Designing a minibinder against a cyanobacterial ABM domain-containing protein

The target is an ABM domain-containing protein from Cyanobacteriota.

Target sequence: MVIEWLKFKVPQEKWEQFIQRDQDVWTAGLKSFDGFLGKEIWVDPVENEVVMLIRWETREKWKSVPQSTIDELDAKMGDLQIAIAESREYQVRKFLH

Starting binder: MRKYTLEDLENLSFEELREIAEEYAELDEEWRPIFENAIRSGDDRILYNAVKHWARKNGLLPQ

A model of the two together, with the target as the first chain:
Amino acid sequence: MVIEWLKFKVPQEKWEQFIQRDQDVWTAGLKSFDGFLGKEIWVDPVENEVVMLIRWETREKWKSVPQSTIDELDAKMGDLQIAIAESREYQVRKFLH
Amino acid sequence: MRKYTLEDLENLSFEELREIAEEYAELDEEWRPIFENAIRSGDDRILYNAVKHWARKNGLLPQ
């Protein structure tokens, strides 16, 4: 299992709109893809950051999502397109559910 | 500055995208950390998306 970790700088007045649009666009568009296991969204209210943790079964299945799908979903974010401020990939060794 | 289509950007290698990102980072200190992170990631998709977003914001890519 791998974690796609994404950080966004989001002003406080846009947090809920951004999170809701992300759920309606990205989560809805990706949840049917093979290997999508789940997603968490965290907010740092001090730094005005939104963090997304996406769990994928394998790196291969994560990377199998077509770029055309990614571009389509990105475009659907519309006025809430926000650049990824930081990204990381983690390999999960132990998962306590 | 050079204008692109999405097809132009999609066909660039990581090294070609890195060169563009370094140019943009010199022009925009706010975005410098975004481009530095994207380059460090080694991920073609992260770097492509960073370059695409900056180019669009700055009128170098169709909306």

Every structure and every change in binding described here comes from computation, not measurement.

1. Problem: Is Ile34Met a binder substitution I'd regret ordering? Solution: Probably; predicted binding is worse than for the starting design, which remains the reference. Ile34, in the binder's third helix, rests against target Ala83. The longer, more flexible methionine may fit less well, but the variant cannot be placed reliably on the target, so this is a guess.

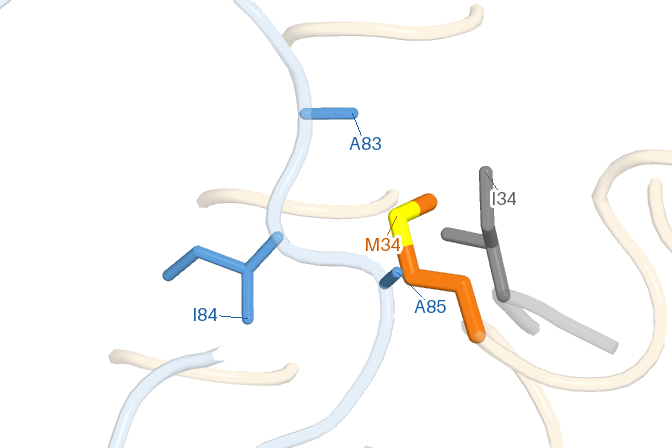
Ile34Met beside target Ala83, Ile84 and Ala85, with the old side chain gray, the new one orange and target residues blue. Here and below, any dashes link polar atoms that lie close in one sampled model; only those that persist from model to model count as bonds in the text.

2. Problem: Is Ile34Val likely to hurt the interaction with the target? Solution: Yes, it is predicted to hurt. Valine keeps isoleucine's branching but is one carbon smaller, so it may fall short of target Ala83. Again, the modelled complex is too uncertain to confirm a cause.

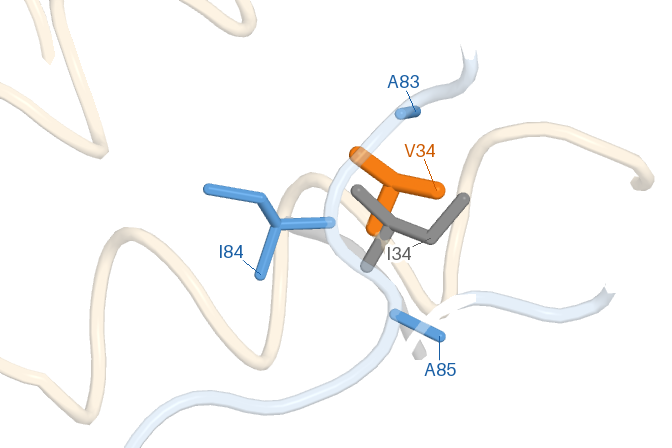
Ile34Val beside target Ala83, Ile84 and Ala85.

3. Problem: Would you expect Arg45Tyr to destabilise the complex? Solution: Yes, the complex is predicted to be less stable. Arg45, in the binder's fourth helix, hydrogen-bonds to the backbone of target Lys63 and Val65 and lies against Lys63 and Ile70. The variant has no dependable binding pose, but tyrosine probably cannot match arginine's ability to reach several backbone carbonyls at once.

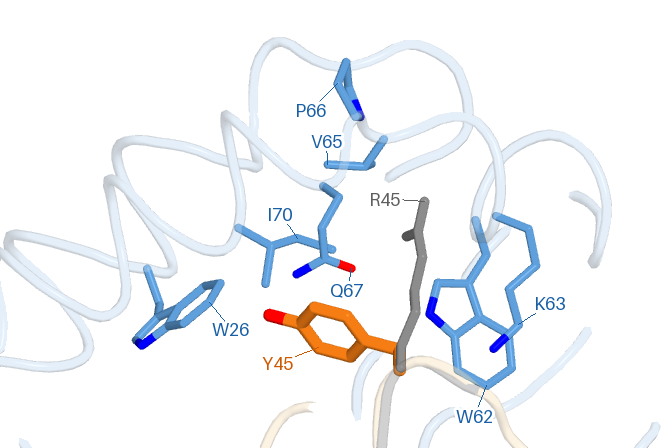
Arg45Tyr overlaid on the reference pose, with target residues including Lys63, Val65 and Ile70.

4. Problem: Would I regret ordering Trp31Tyr? Solution: Not really; predicted binding is about the same, and the reference stays. At this third-helix position, either ring sits against target Ala83, suggesting that the contact does not need the whole of tryptophan's indole.

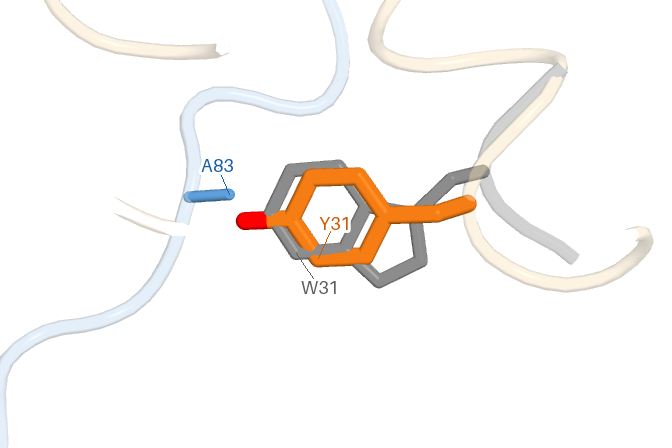
Trp31Tyr beside target Ala83.

5. Problem: Could you tell me whether Asn37Leu is likely to harm the interaction? Solution: Yes, the prediction is that it does. Asn37, in the binder's third helix, touches target Glu86 and hydrogen-bonds to the backbone of target Ser87. Leucine cannot make that bond to the strand, a plausible cause, although the variant's placement is uncertain.

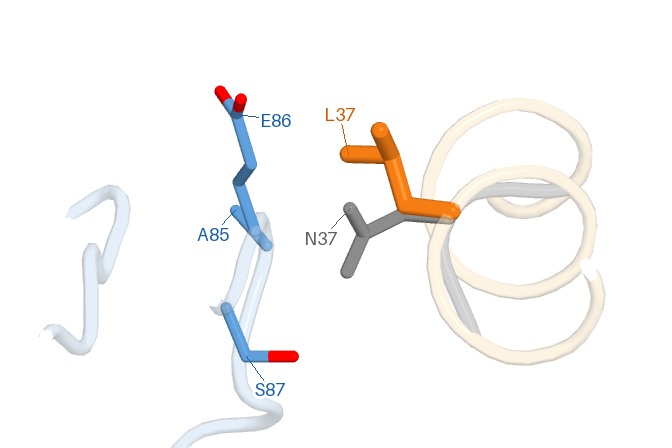
Asn37Leu overlaid on the reference pose, beside target Ala85, Glu86 and Ser87.

6. Problem: Should Tyr48Phe destabilise the complex? Solution: Yes, computed stability falls. Tyr48, in the binder's fourth helix, lies against target Gln67 and Asp71 and hydrogen-bonds to the latter. In this background, removing the hydroxyl may leave a rigid, nonpolar ring beside an acid it cannot satisfy. No trustworthy pose is available to check this.

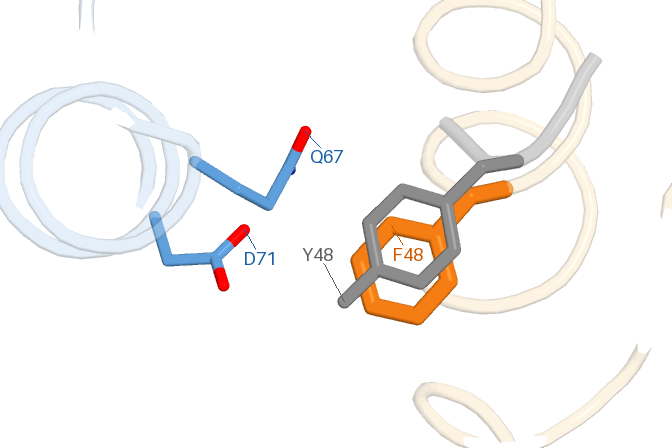
Tyr48Phe beside target Gln67 and Asp71.

7. Problem: Is Glu10Arg something I'd regret ordering? Solution: No, predicted binding improves greatly, and this variant becomes the reference. Glu10, in the binder's first helix, puts a negative charge near target Asp71. Arginine instead forms a salt bridge with it and leans on target Gln67 and Ser68, while binder Arg45 gains a hydrogen bond to the backbone of target Trp62. Turning repulsion into attraction probably explains much of the gain.

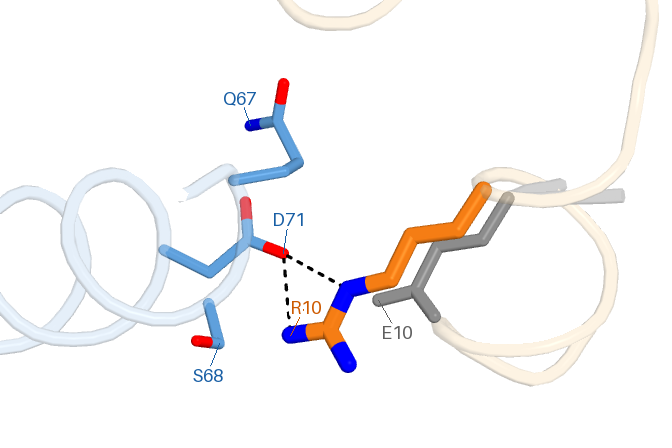
Glu10Arg beside target Gln67, Ser68 and Asp71.

8. Problem: Is Tyr48Met likely to hurt the interaction? Solution: No, it is predicted to help, and it joins Arg10 in the reference. Methionine keeps contact with target Gln67 but lets go of Asp71, which binder Leu6 now touches. Binder Asn49 gains packing and a backbone hydrogen bond with target Ile84, while binder Ile34 leaves target Ala83. A flexible chain may let the interface settle differently. Phenylalanine was tried before Arg10 was present, so those substitutions are not directly comparable.

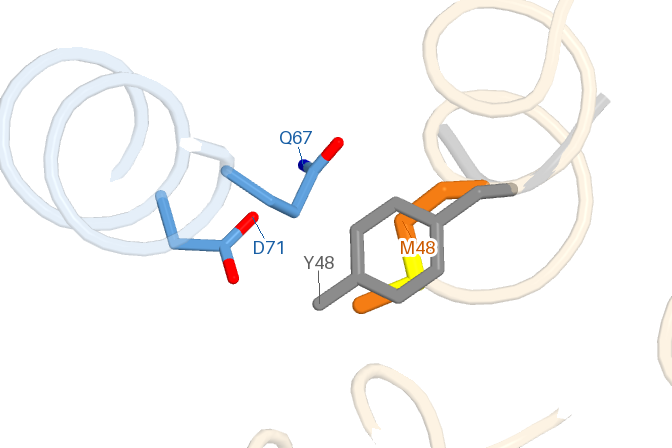
Tyr48Met beside target Gln67 and Asp71.

9. Problem: Would you expect Trp31Phe to destabilise the complex? Solution: No, predicted stability is about level, so the reference stands. Phenylalanine preserves the ring contact with target Ala83. Elsewhere, binder Ile34 returns to that alanine, binder Asn37 bonds to the backbone of target Ala85, and target Asp74 trades its hydrogen bond with binder His53 for a salt bridge with binder Arg56. These shifts may roughly cancel.

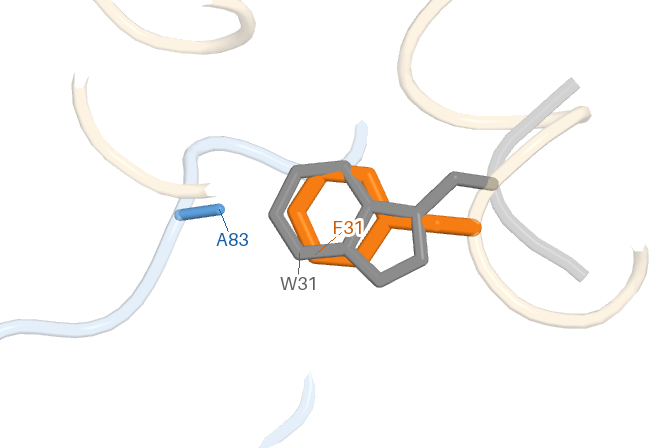
Trp31Phe beside target Ala83.

10. Problem: Would I be sorry to have ordered Arg10Gln? Solution: Probably; predicted binding is far worse, so Arg10 stays. Glutamine hydrogen-bonds to target Asp71 but loses the salt bridge and the packing against target Gln67, Ser68 and Asp71. A neutral hydrogen bond seems a poor replacement for arginine's charge and reach.

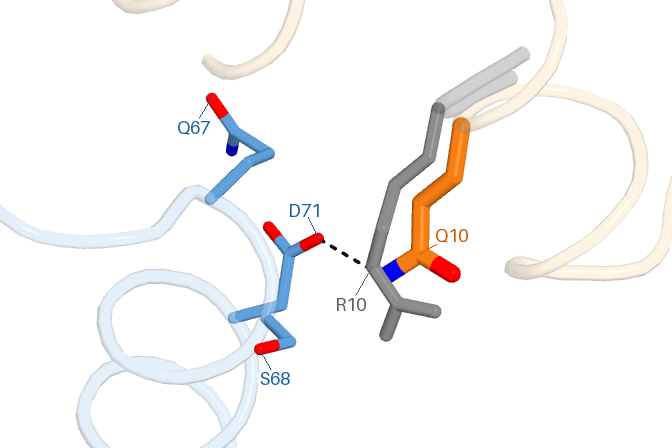
Arg10Gln beside target Gln67, Ser68 and Asp71.

11. Problem: Could you say whether His53Asn is likely to weaken the interaction? Solution: Yes, it is predicted to, and His53 is kept. This fourth-helix histidine hydrogen-bonds to target Asp74 and nestles against target Gln81, Ile82 and Ala83. Asparagine keeps only the bond, suggesting that the ring's packing matters. Among other shifts, binder Asn49 loses its hold on target Ile84 and binder Arg40 approaches the similarly charged target Arg88, which may add to the cost.

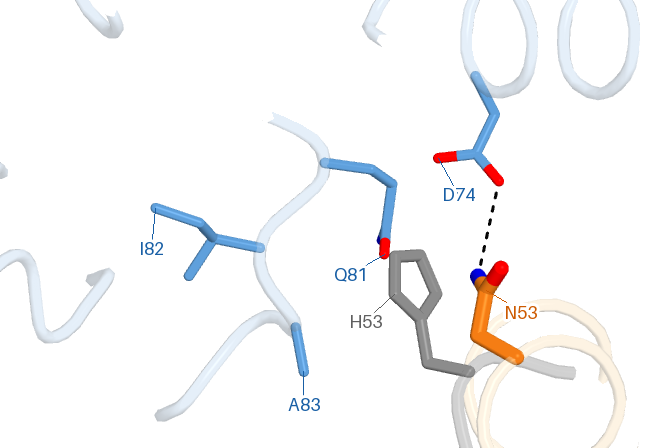
His53Asn beside target Asp74, Gln81, Ile82 and Ala83.

12. Problem: Do you expect Lys52Thr to make the complex less stable? Solution: No, computed stability stays much the same, as does the reference. Lys52, in the binder's fourth helix, forms salt bridges with target Asp71 and Asp74, whereas threonine makes no lasting contact. Neighbours may compensate: binder Arg56 pairs with target Asp74, and binder His53 bonds to the backbone of target Ala83.

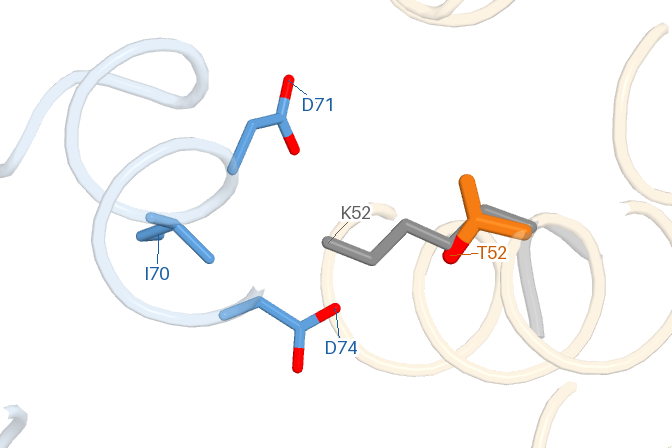
Lys52Thr beside target Ile70, Asp71 and Asp74.

13. Problem: Is Trp31Ile an order I'd regret? Solution: Probably; predicted binding gets worse, and Trp31 stays. Isoleucine fails to keep the contact with target Ala83 that each aromatic residue makes. Binder His53 also loses contact with target Asp74 and Gln81, and a new salt bridge from binder Arg56 apparently cannot make up the difference. Being hydrophobic seems insufficient at position 31.

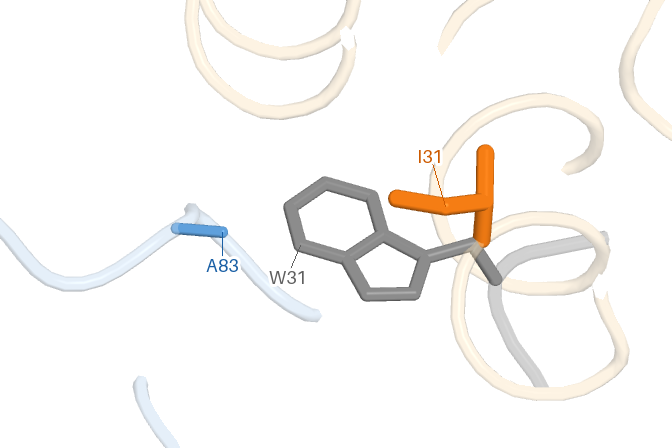
Trp31Ile beside target Ala83.

14. Problem: Is Ile46Ser likely to hurt the interaction? Solution: No, it is predicted to stay about the same, and the reference is retained. In the binder's fourth helix, isoleucine's packing against target Ser87 gives way to a hydrogen bond with that residue, and binder Asn37 gains a bond to the backbone of target Ala85. The exchange appears even.

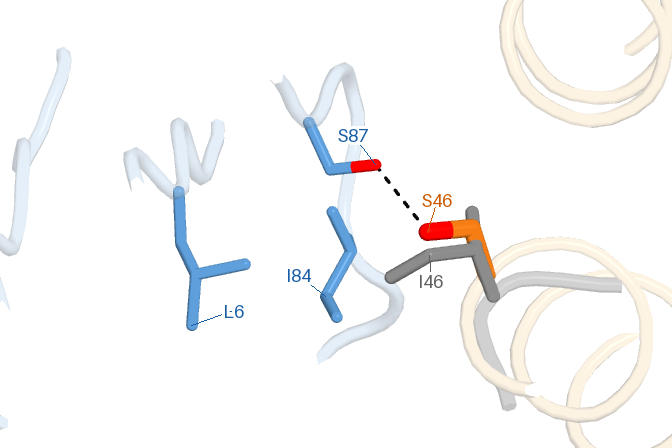
Ile46Ser beside target Leu6, Ile84 and Ser87.

15. Problem: Would you expect Asn49Asp to destabilise the complex? Solution: No, the complex is predicted to be more stable, and Asp49 enters the reference. Both side chains, on the binder's fourth helix, touch target Ile84 and hydrogen-bond to its backbone. Aspartate also brings a like charge near target Asp74, so the contacts do not explain the gain. Possibly a carboxylate accepts the backbone hydrogen bond more strongly.

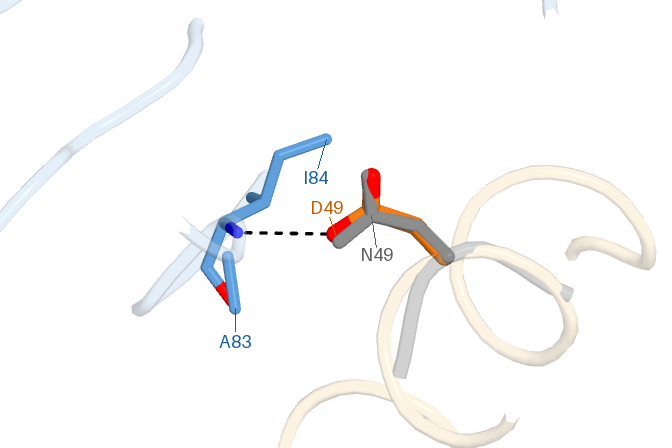
Asn49Asp beside target Ala83 and Ile84.

16. Problem: Binding-wise, would I regret Arg10Tyr? Solution: Probably; predicted binding falls sharply, and Arg10 is kept. Tyrosine touches target Gln67 and Asp71 and hydrogen-bonds to the latter, but the salt bridge and the contact with target Ser68 disappear. As with glutamine, the result points to a need for positive charge.

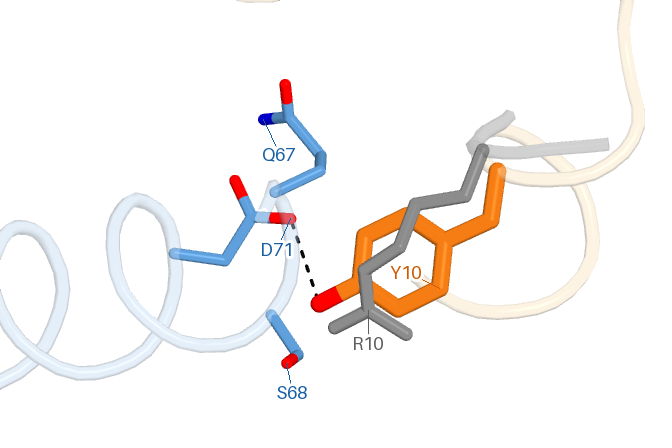
Arg10Tyr beside target Gln67, Ser68 and Asp71.

17. Problem: Could you let me know whether His53Phe is likely to harm the interaction? Solution: Yes, the predicted harm is large, so His53 remains. Phenylalanine fits against target Asp74, Gln81, Ile82 and Ala83 but cannot make histidine's hydrogen bond to Asp74. Together with the asparagine result, this suggests that the position needs both packing and a polar group.

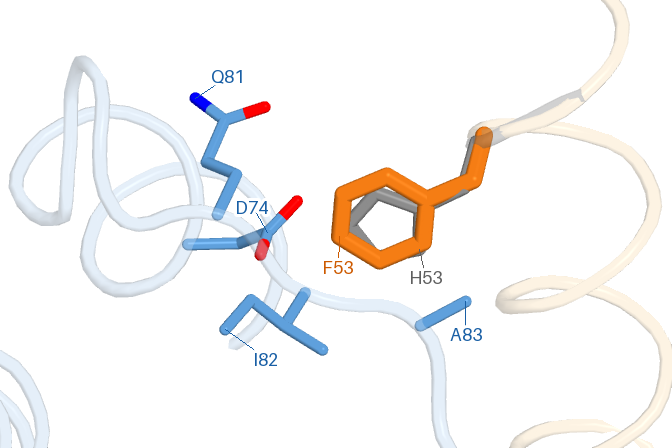
His53Phe beside target Asp74, Gln81, Ile82 and Ala83.

18. Problem: Should Asp49Lys destabilise the complex? Solution: Yes, predicted stability drops steeply, and Asp49 stays. Lysine gains a salt bridge with target Asp74 and still touches target Ile84, but loses the bond to its backbone. Binder His53 also loses its bond to target Asp74. The new charge pair is apparently worth less than the hydrogen bonds it displaces.

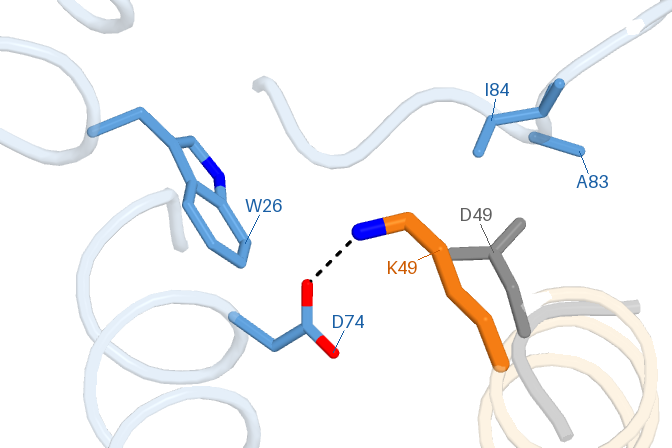
Asp49Lys beside target Trp26, Asp74, Ala83 and Ile84.

The best design carries Glu10Arg/Tyr48Met/Asn49Asp and is predicted to bind far better than the start: MRKYTLEDLRNLSFEELREIAEEYAELDEEWRPIFENAIRSGDDRILMDAVKHWARKNGLLPQ

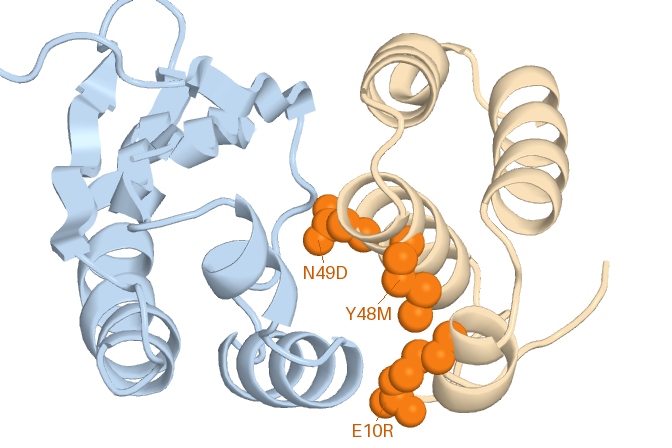
The final complex, with the target pale blue, the binder pale orange and side chains that differ from the start as orange spheres.

For this target, the predictions favor arginine at binder position 10, paired with target Asp71, and histidine at 53, which both bonds to target Asp74 and packs against the nearby loop. They also favor side chains that hydrogen-bond to the target's backbone: binder Asn37 along the strand, Arg45 at target Lys63 and Val65, and an acceptor at 49, preferably aspartate, at target Ile84. Near target Ala83, they prefer an aromatic ring at binder position 31 and isoleucine at 34. With Arg10 present, methionine outranks tyrosine at 48, while serine at 46 and threonine at 52 are each tolerated.

The predictions argue most strongly against acidic or neutral residues at 10, phenylalanine at 53 and lysine at 49. They also disfavor giving up the backbone bonds at 37 and 45, though those variants' structures are uncertain. Matching the target's acidic helix with positive charge appears useful at position 10, but not where it costs existing hydrogen bonds.